Designing a nanobody against a Gemmatimonadota Hpt domain

A histidine on the face of a helix is the signature residue of this site. The target was an Hpt domain-containing protein from a Gemmatimonadota bacterium, a family known for relaying phosphoryl groups through such a histidine. Every structure and binding outcome here was computed, not measured.

Target sequence: MTAAFIPSGQPEPEFMARIREMFVEGLPDRLARMRRGLERVEADLREGRPPAAHGVEDLFLAAHSLKGTAPSVGAVDVGWESGRLSETAEDWSPENPPDPDQLTRARSALSRVEQACEAYRSQWAAAQGPPSDSGTDTRSG

Starting nanobody: QVQLQESGGGLVQAGGSLRLSCAVSGITIFSALMYWYRQAPGKQRELVAIILDDDSADYADSAKGRFTISRDNTKNTVYLQMDNLKPEDTAVYYCNARAFGAEYWGQGTQVTVSS

Structure prediction before any mutation:
Amino acid sequence: MTAAFIPSGQPEPEFMARIREMFVEGLPDRLARMRRGLERVEADLREGRPPAAHGVEDLFLAAHSLKGTAPSVGAVDVGWESGRLSETAEDWSPENPPDPDQLTRARSALSRVEQACEAYRSQWAAAQGPPSDSGTDTRSG
Amino acid sequence: QVQLQESGGGLVQAGGSLRLSCAVSGITIFSALMYWYRQAPGKQRELVAIILDDDSADYADSAKGRFTISRDNTKNTVYLQMDNLKPEDTAVYYCNARAFGAEYWGQGTQVTVSS
């Protein structure tokens, strides 16, 4: 008898590949949002101001979203590191600014999210190269 | 306790349209991958559509061009707009959420397309 989790069949491999591709394509924007959010919080506090709500929001929401979704595409480390970042920032607000230890932890966690995303992206790129088109990687953007 | 509740199913003639809704409580769909599955009599359950947390979406080949998945984060609700329905679309349609390492299912809503 299953209580909280019901194992299900995985979607077909080609469908899962498309889902992973969509997830990977979205990572740069999410990382940039987290980075900009943390940078804004740090800048506000350096200037003696409370952190802007949108800076905290950019950091927390992007991290929280990855915490929730990354495990479903096999990005377990991305999910775990994003979870630690979101937990660090979850109570931050203009009325409850982070202290220096929290900023240090958030900066370290963001670095680990970035590393986990890069590792996942590299594994995804290697797995998607069939024998006939493991060719040149061309990026723009 | 997380609950997914589908609605909007029913009987429709071929060529018609239906919109399914999945109202979610207990988790925020903002942090979830949301899926629609269907199961026809005597067949295995199959994936129909997925929407990611950034609103990007994809579809099974049988649904492309006819079905549209969407969501409204303010109502914590996911939708499946089904157009140009065919008798082959007759099935129980299930909403599924995957978030925070867990998976949740609704009870399903019956869609019947008459020829």

Numbering is sequential along each chain, with no antibody scheme. In the starting model, the nanobody's Phe100 lay against target His64, Lys67 and Gly68. Its CDR1 covered neighbouring residues from Leu61 to Ser72, while CDR2 met target Phe15, Ile19 and Met22 and formed salt bridges to Arg18 and Arg30. All edits were to the nanobody, and each mutant was compared with the template, the best design up to that point.

Arg98→Tyr, in CDR3, left the predicted stability of the complex about the same. The arginine had only grazed the target's Gly9 to Pro11 loop, Gly68 and Ser72. Tyrosine rested against Ser72, with no evident benefit, and was not kept.

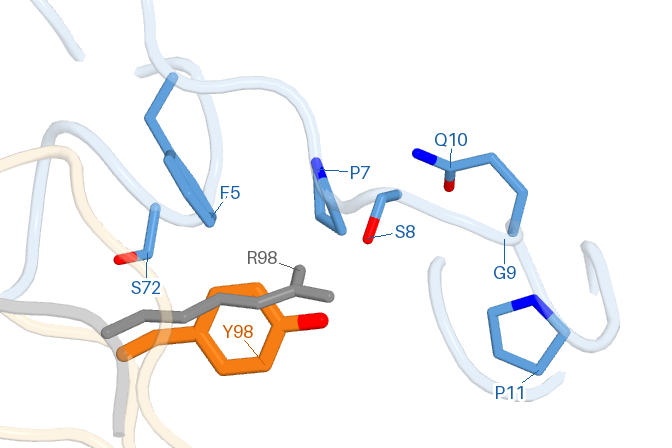
Arg98→Tyr near target Gly9, Gln10, Pro11 and Ser72, with the old side chain gray, the new one orange and target residues blue. Each close-up shows one of several predicted models, with close polar atoms joined by dashes; a bond that most other predictions lack is treated as absent in the text.

Glu103→Arg, also in CDR3, was predicted to destabilize the complex severely. The glutamate had merely brushed target Ile6 and Pro7, and the mutant could not be placed reliably on the target. Such light contacts do not explain the loss, though the charge reversal may have mattered. The template stayed.

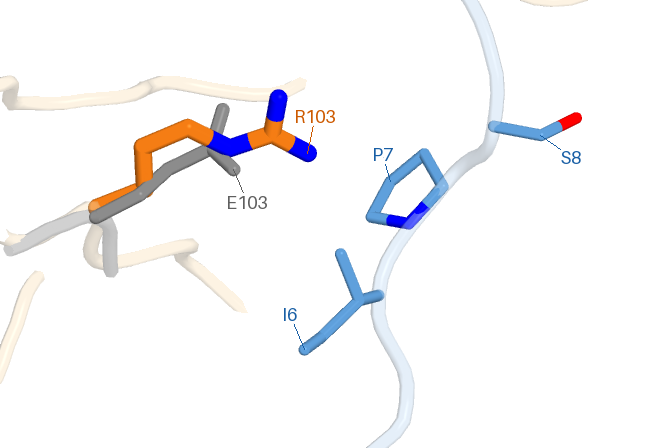
Glu103→Arg beside target Ile6, Pro7 and Ser8.

Asp54→Asn made the nanobody more likely to bind, by the model, and this mutant became the template. The CDR2 aspartate had formed a salt bridge with target Arg30, whereas asparagine only skimmed Gly26 and Arg30. The contacts alone do not account for the gain. Possibly the nanobody's Asp53 already satisfied that arginine, making an adjacent negative charge a burden.

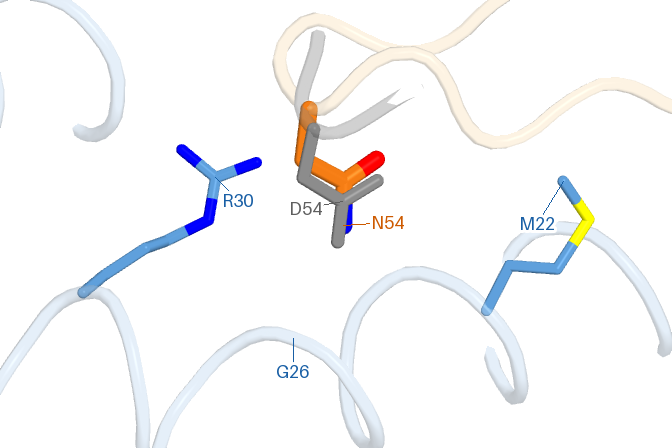
Asp54→Asn with target Met22, Gly26 and Arg30.

Gly101→Ser had no appreciable effect on predicted binding. Both residues at this CDR3 position made only glancing contact with target Pro71, so the added hydroxyl apparently found little to do. Glycine remained.

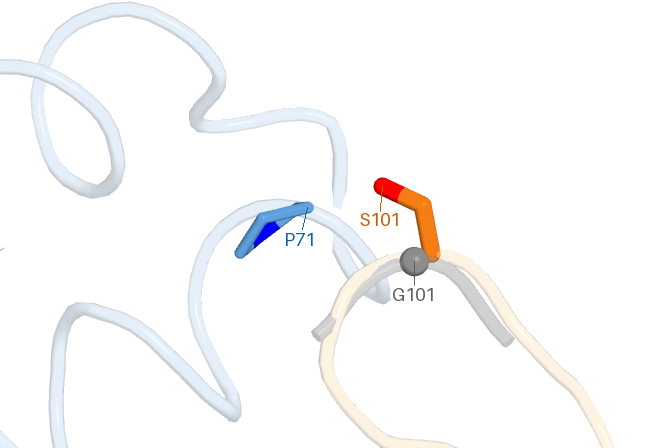
Gly101→Ser next to target Pro71.

With Ile50→Tyr in CDR2, the nanobody was about as likely to bind as the template, by the model. Isoleucine had sat against target Phe15 and Ile19, while tyrosine met Ile19 and Met22. The pose shifted, bringing the nanobody's Arg98 onto target Phe5 and taking its Asp58 off Met22. The larger ring seemed to trade one set of contacts for another, and the edit was dropped.

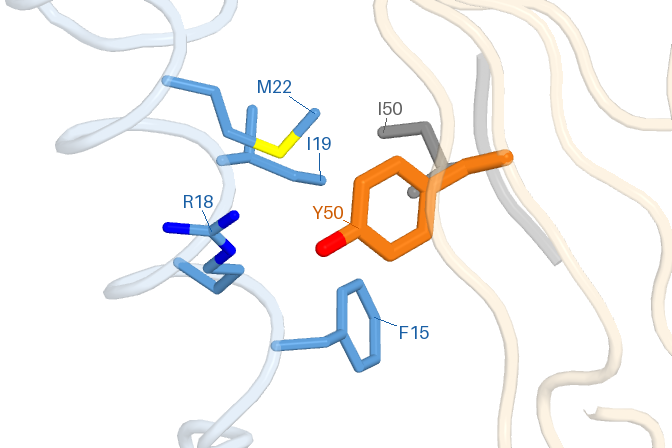
Ile50→Tyr among target Phe15, Arg18, Ile19 and Met22.

Phe100→Lys was predicted to destabilize the complex greatly and was discarded. The CDR3 phenylalanine had lain across target His64, Lys67 and Gly68. Lysine preserved the main-chain hydrogen bond to Gly68 but, of the three, packed only against Lys67, placing like charges close together. Loss of the ring and repulsion probably both contributed. A new hydrogen bond from the nanobody's Tyr59 backbone to target Arg18 did not compensate.

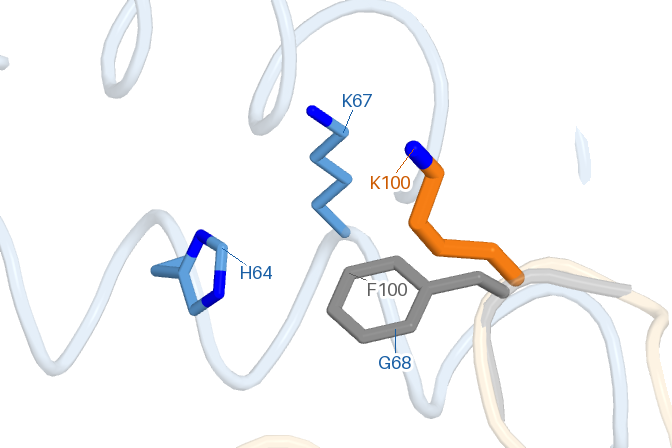
Phe100→Lys facing target His64, Lys67 and Gly68.

Ala99→Arg left the nanobody less likely to bind, by the model. The CDR3 alanine had lightly touched target Gly68 and Ser72, and arginine made equally faint contact with His64 and Gly68. These contacts give no clear cause, although a long, positive side chain may be awkward near target Lys67. Alanine was retained.

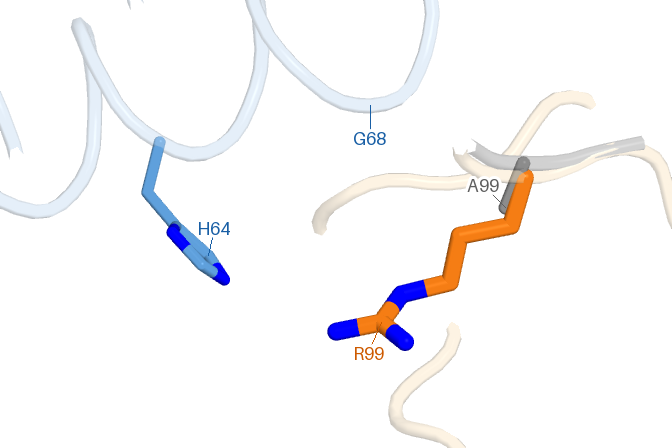
Ala99→Arg near target His64 and Gly68.

Glu103→Gln was essentially neutral for the modelled complex. In the current template, the glutamate lay against target Ser8 and hydrogen-bonded to it, while glutamine just reached Gly9. Neither that bond nor the negative charge appeared necessary, suggesting that the earlier arginine suffered from what it introduced. The template was unchanged.

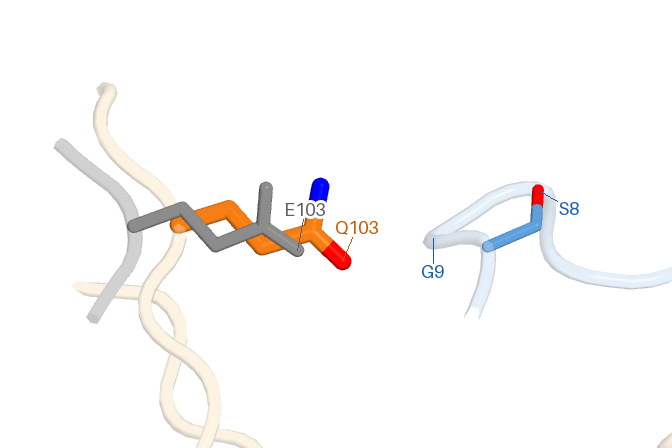
Glu103→Gln beside target Ser8 and Gly9.

Phe100→Leu made binding much less likely, by the model, and was not carried forward. Leucine held on to target Lys67 and Gly68, including the main-chain hydrogen bond, but lost His64. Since leucine is uncharged, repulsion could not explain both substitutions at this position. The shared loss was the flat aromatic ring against the histidine, which hydrophobicity alone apparently could not replace.

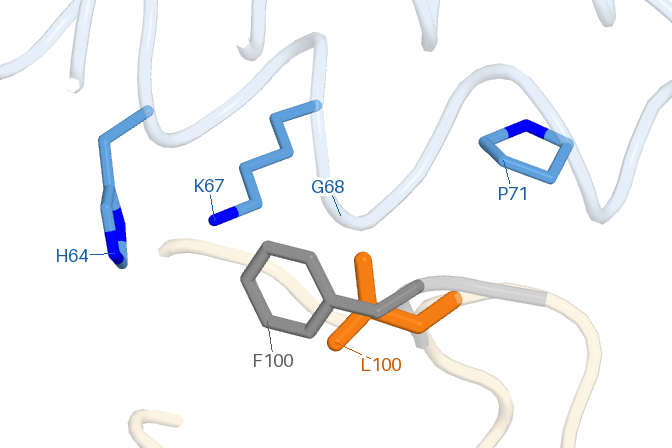
Phe100→Leu with target His64, Lys67, Gly68 and Pro71.

Leu33→Ile + Glu103→Met produced little change in predicted stability. In CDR1, isoleucine leaned on target Thr69 as leucine had. In CDR3, methionine gave up the hydrogen bond to target Ser8 and found no lasting partner. This fitted the view that an uncharged residue was tolerable at 103, but neither edit was adopted.

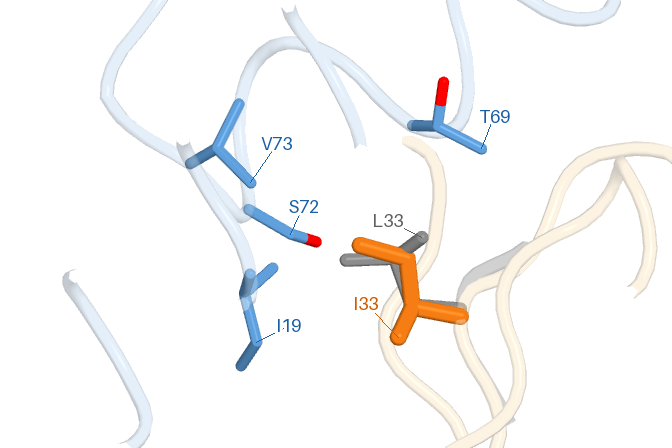
Leu33→Ile with target Ile19, Thr69, Ser72 and Val73.

Asp53→Glu + Glu103→Lys was predicted to destabilize the complex, and both edits were dropped. In CDR2, Asp53 had combined a salt bridge to target Arg30 with a hydrogen bond to Ser65 and contact with Thr69. The longer glutamate engaged only Arg30, still through a salt bridge. Lysine at 103 lost target Ser8 and had no stable contact. Either edit could have been responsible, though the lysine echoed the earlier positive charge at 103.

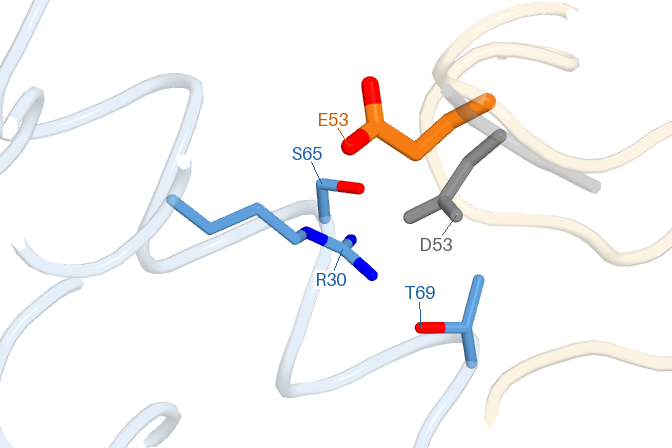
Asp53→Glu with target Arg30, Ser65 and Thr69.

Asp53→Tyr neither raised nor lowered the modelled likelihood of binding appreciably. Tyrosine gave up the salt bridge and the contacts with target Ser65 and Thr69. Instead it lay along Arg30 and hydrogen-bonded to both that arginine and the Gly26 backbone. These interactions seemed a fair exchange for the charge pair, and aspartate stayed.

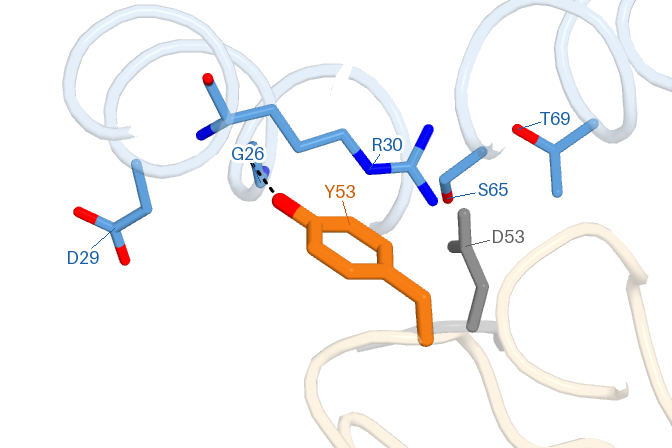
Asp53→Tyr among target Gly26, Asp29, Arg30, Ser65 and Thr69.

Thr28→Asn, in CDR1, left predicted binding where it was. Neither residue touched the target consistently, which probably explains the indifference. Elsewhere the nanobody's Asp53 settled against target Ser65 and its Asn54 against Arg30. The edit was not kept.

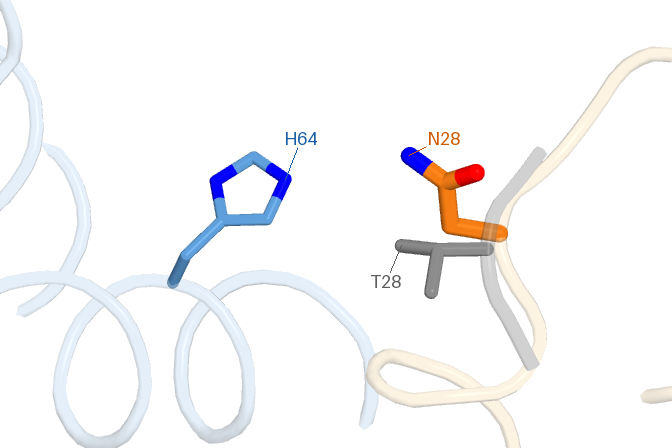
Thr28→Asn shown with target His64.

Ser31→Ile + Asp58→Arg was far less likely to bind, by the model, and was set aside. Ser31 in CDR1 had touched target His64 and hydrogen-bonded to its backbone. Asp58 in CDR2 had contacted target Phe15 and Met22 and formed a salt bridge with Arg18. The mutant had no dependable binding orientation. Isoleucine removed a hydroxyl and added bulk, while arginine would have faced another arginine, so either could have caused the damage.

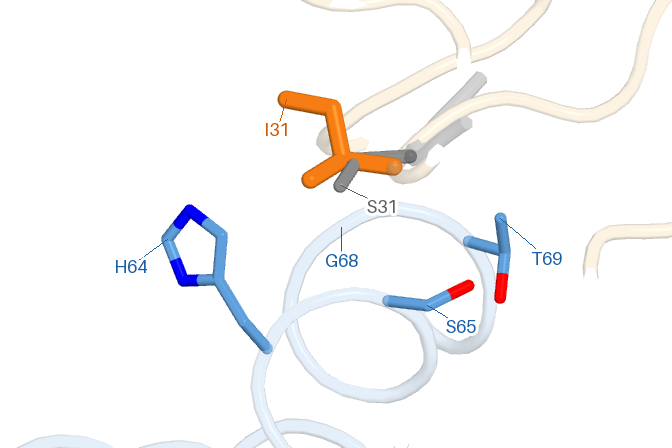
Ser31→Ile near target His64, Ser65, Gly68 and Thr69.

Asp58→Ser + Arg98→Leu lowered the predicted stability of the complex. Serine kept target Met22 but lost Phe15, and its link to Arg18 became a hydrogen bond. Arg98, which in this template hydrogen-bonded to the target's Gly9 backbone and rested on Pro11, gave way to a leucine touching Met16. New contacts from the nanobody's Arg45, Asn54 and Gly101 did not make up the difference. The two edits could not be judged separately, and the template stood.

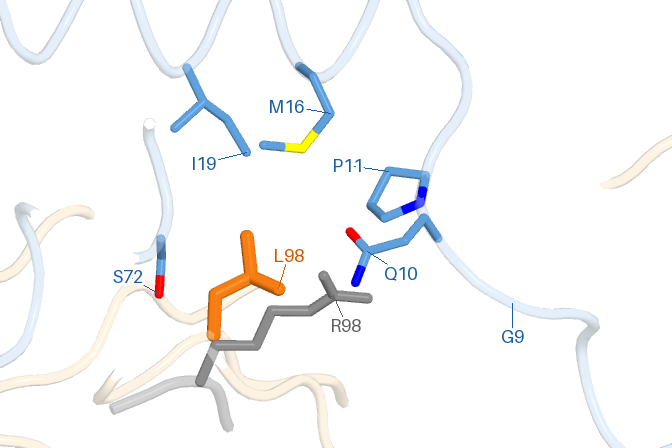
Arg98→Leu with target Gly9, Gln10, Pro11, Met16, Ile19 and Ser72.

Asp58→Ile + Ala102→Arg was predicted to stabilize the complex and became the new template. Isoleucine gave up the salt bridge but nestled against target Phe15, Arg18, Ile19 and Met22, while the nanobody's Ile50 lost touch with Phe15. A branched hydrocarbon plausibly suits this largely nonpolar patch, which includes the aliphatic stem of Arg18. Position 102 in CDR3 had no persistent target contact before or after. The contacts thus pointed toward Ile58, but neither edit was tested alone.

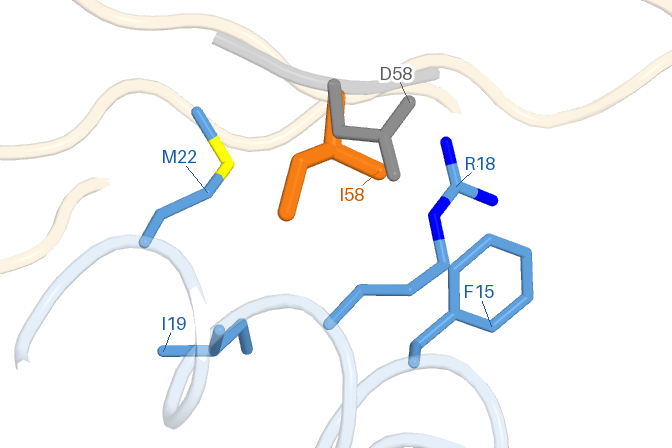
Asp58→Ile against target Phe15, Arg18, Ile19 and Met22.

With Arg98→Gln, the nanobody was more likely to bind, by the model, and the edit entered the template. Arginine had hydrogen-bonded to the target's Gly9 backbone, whereas glutamine bonded to Ser72. The nanobody's Glu103 also gained contact with target Phe5 and Pro7 and a hydrogen bond to the Ser8 backbone. Tyrosine had removed the same charge without benefit, albeit on an earlier template, so glutamine's smaller size and its amide may have been what helped.

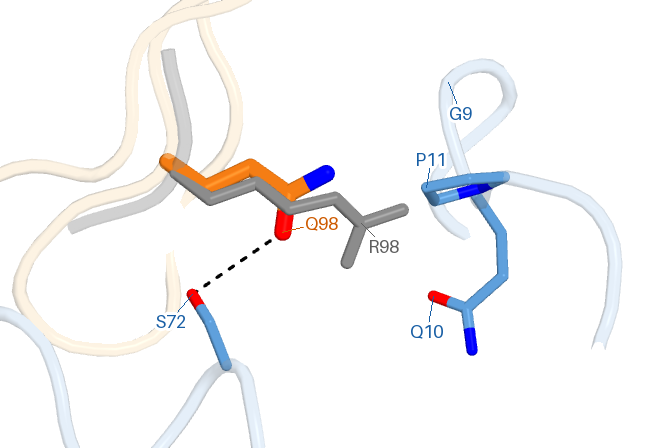
Arg98→Gln with target Gly9, Gln10, Pro11 and Ser72.

Asp53→Ser made no real difference to predicted stability and was not adopted. Serine lost the salt bridge and the contact with target Thr69 but hydrogen-bonded to Arg30 and Ser65. The nanobody's Ser31 also gained hydrogen bonds to target His64. As with tyrosine, a neutral hydrogen-bonding residue appeared sufficient at 53.

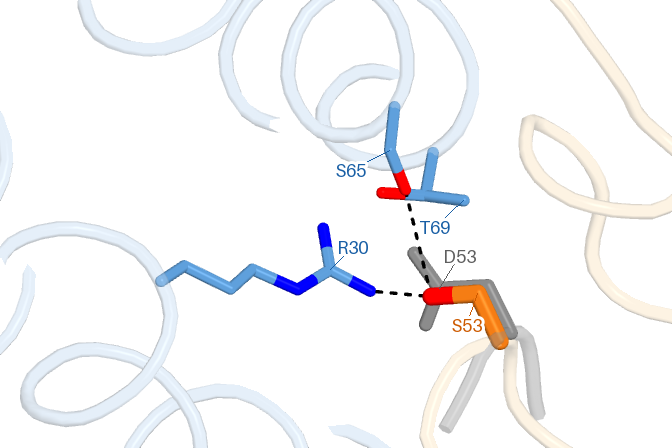
Asp53→Ser with target Arg30, Ser65 and Thr69.

The best design overall carried Asp54→Asn + Asp58→Ile + Arg98→Gln + Ala102→Arg. By the model, it was far more likely to bind than the starting nanobody, and its interface was predicted with confidence.

Final nanobody: QVQLQESGGGLVQAGGSLRLSCAVSGITIFSALMYWYRQAPGKQRELVAIILDNDSAIYADSAKGRFTISRDNTKNTVYLQMDNLKPEDTAVYYCNAQAFGREYWGQGTQVTVSS

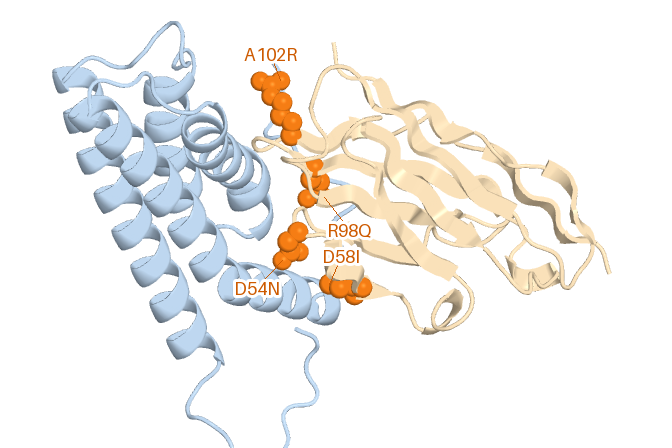
The final complex, with the target pale blue, the nanobody pale orange and side chains that differ from the start as orange spheres.

The predictions favored, above all, keeping the nanobody's Phe100 against target His64, Lys67 and Gly68. They also favored nonpolar cover for target Phe15, Ile19 and Met22, supplied by the nanobody's Leu47, Ile50, Leu52 and Ile58, although Ile58 was only tested together with Arg102. In CDR1, Phe30 covered target Leu61 and Ser65 but was never varied, and Leu33 rested on Thr69 and Ser72.

At the polar positions, the model preferred asparagine to aspartate at 54, near target Arg30, and glutamine to arginine at 98, near Ser72. Position 53 accepted aspartate, serine or tyrosine, each able to bond to Arg30, so salt bridges appeared dispensable there. Position 103, beside the target's N-terminal loop, tolerated acidic or neutral residues. The changes to avoid, by these predictions, were lysine or leucine at 100 and arginine at 99 or 103. Lysine at 103, glutamate at 53, isoleucine at 31, arginine or serine at 58 and leucine at 98 were also suspect, but each was seen only in a double mutant.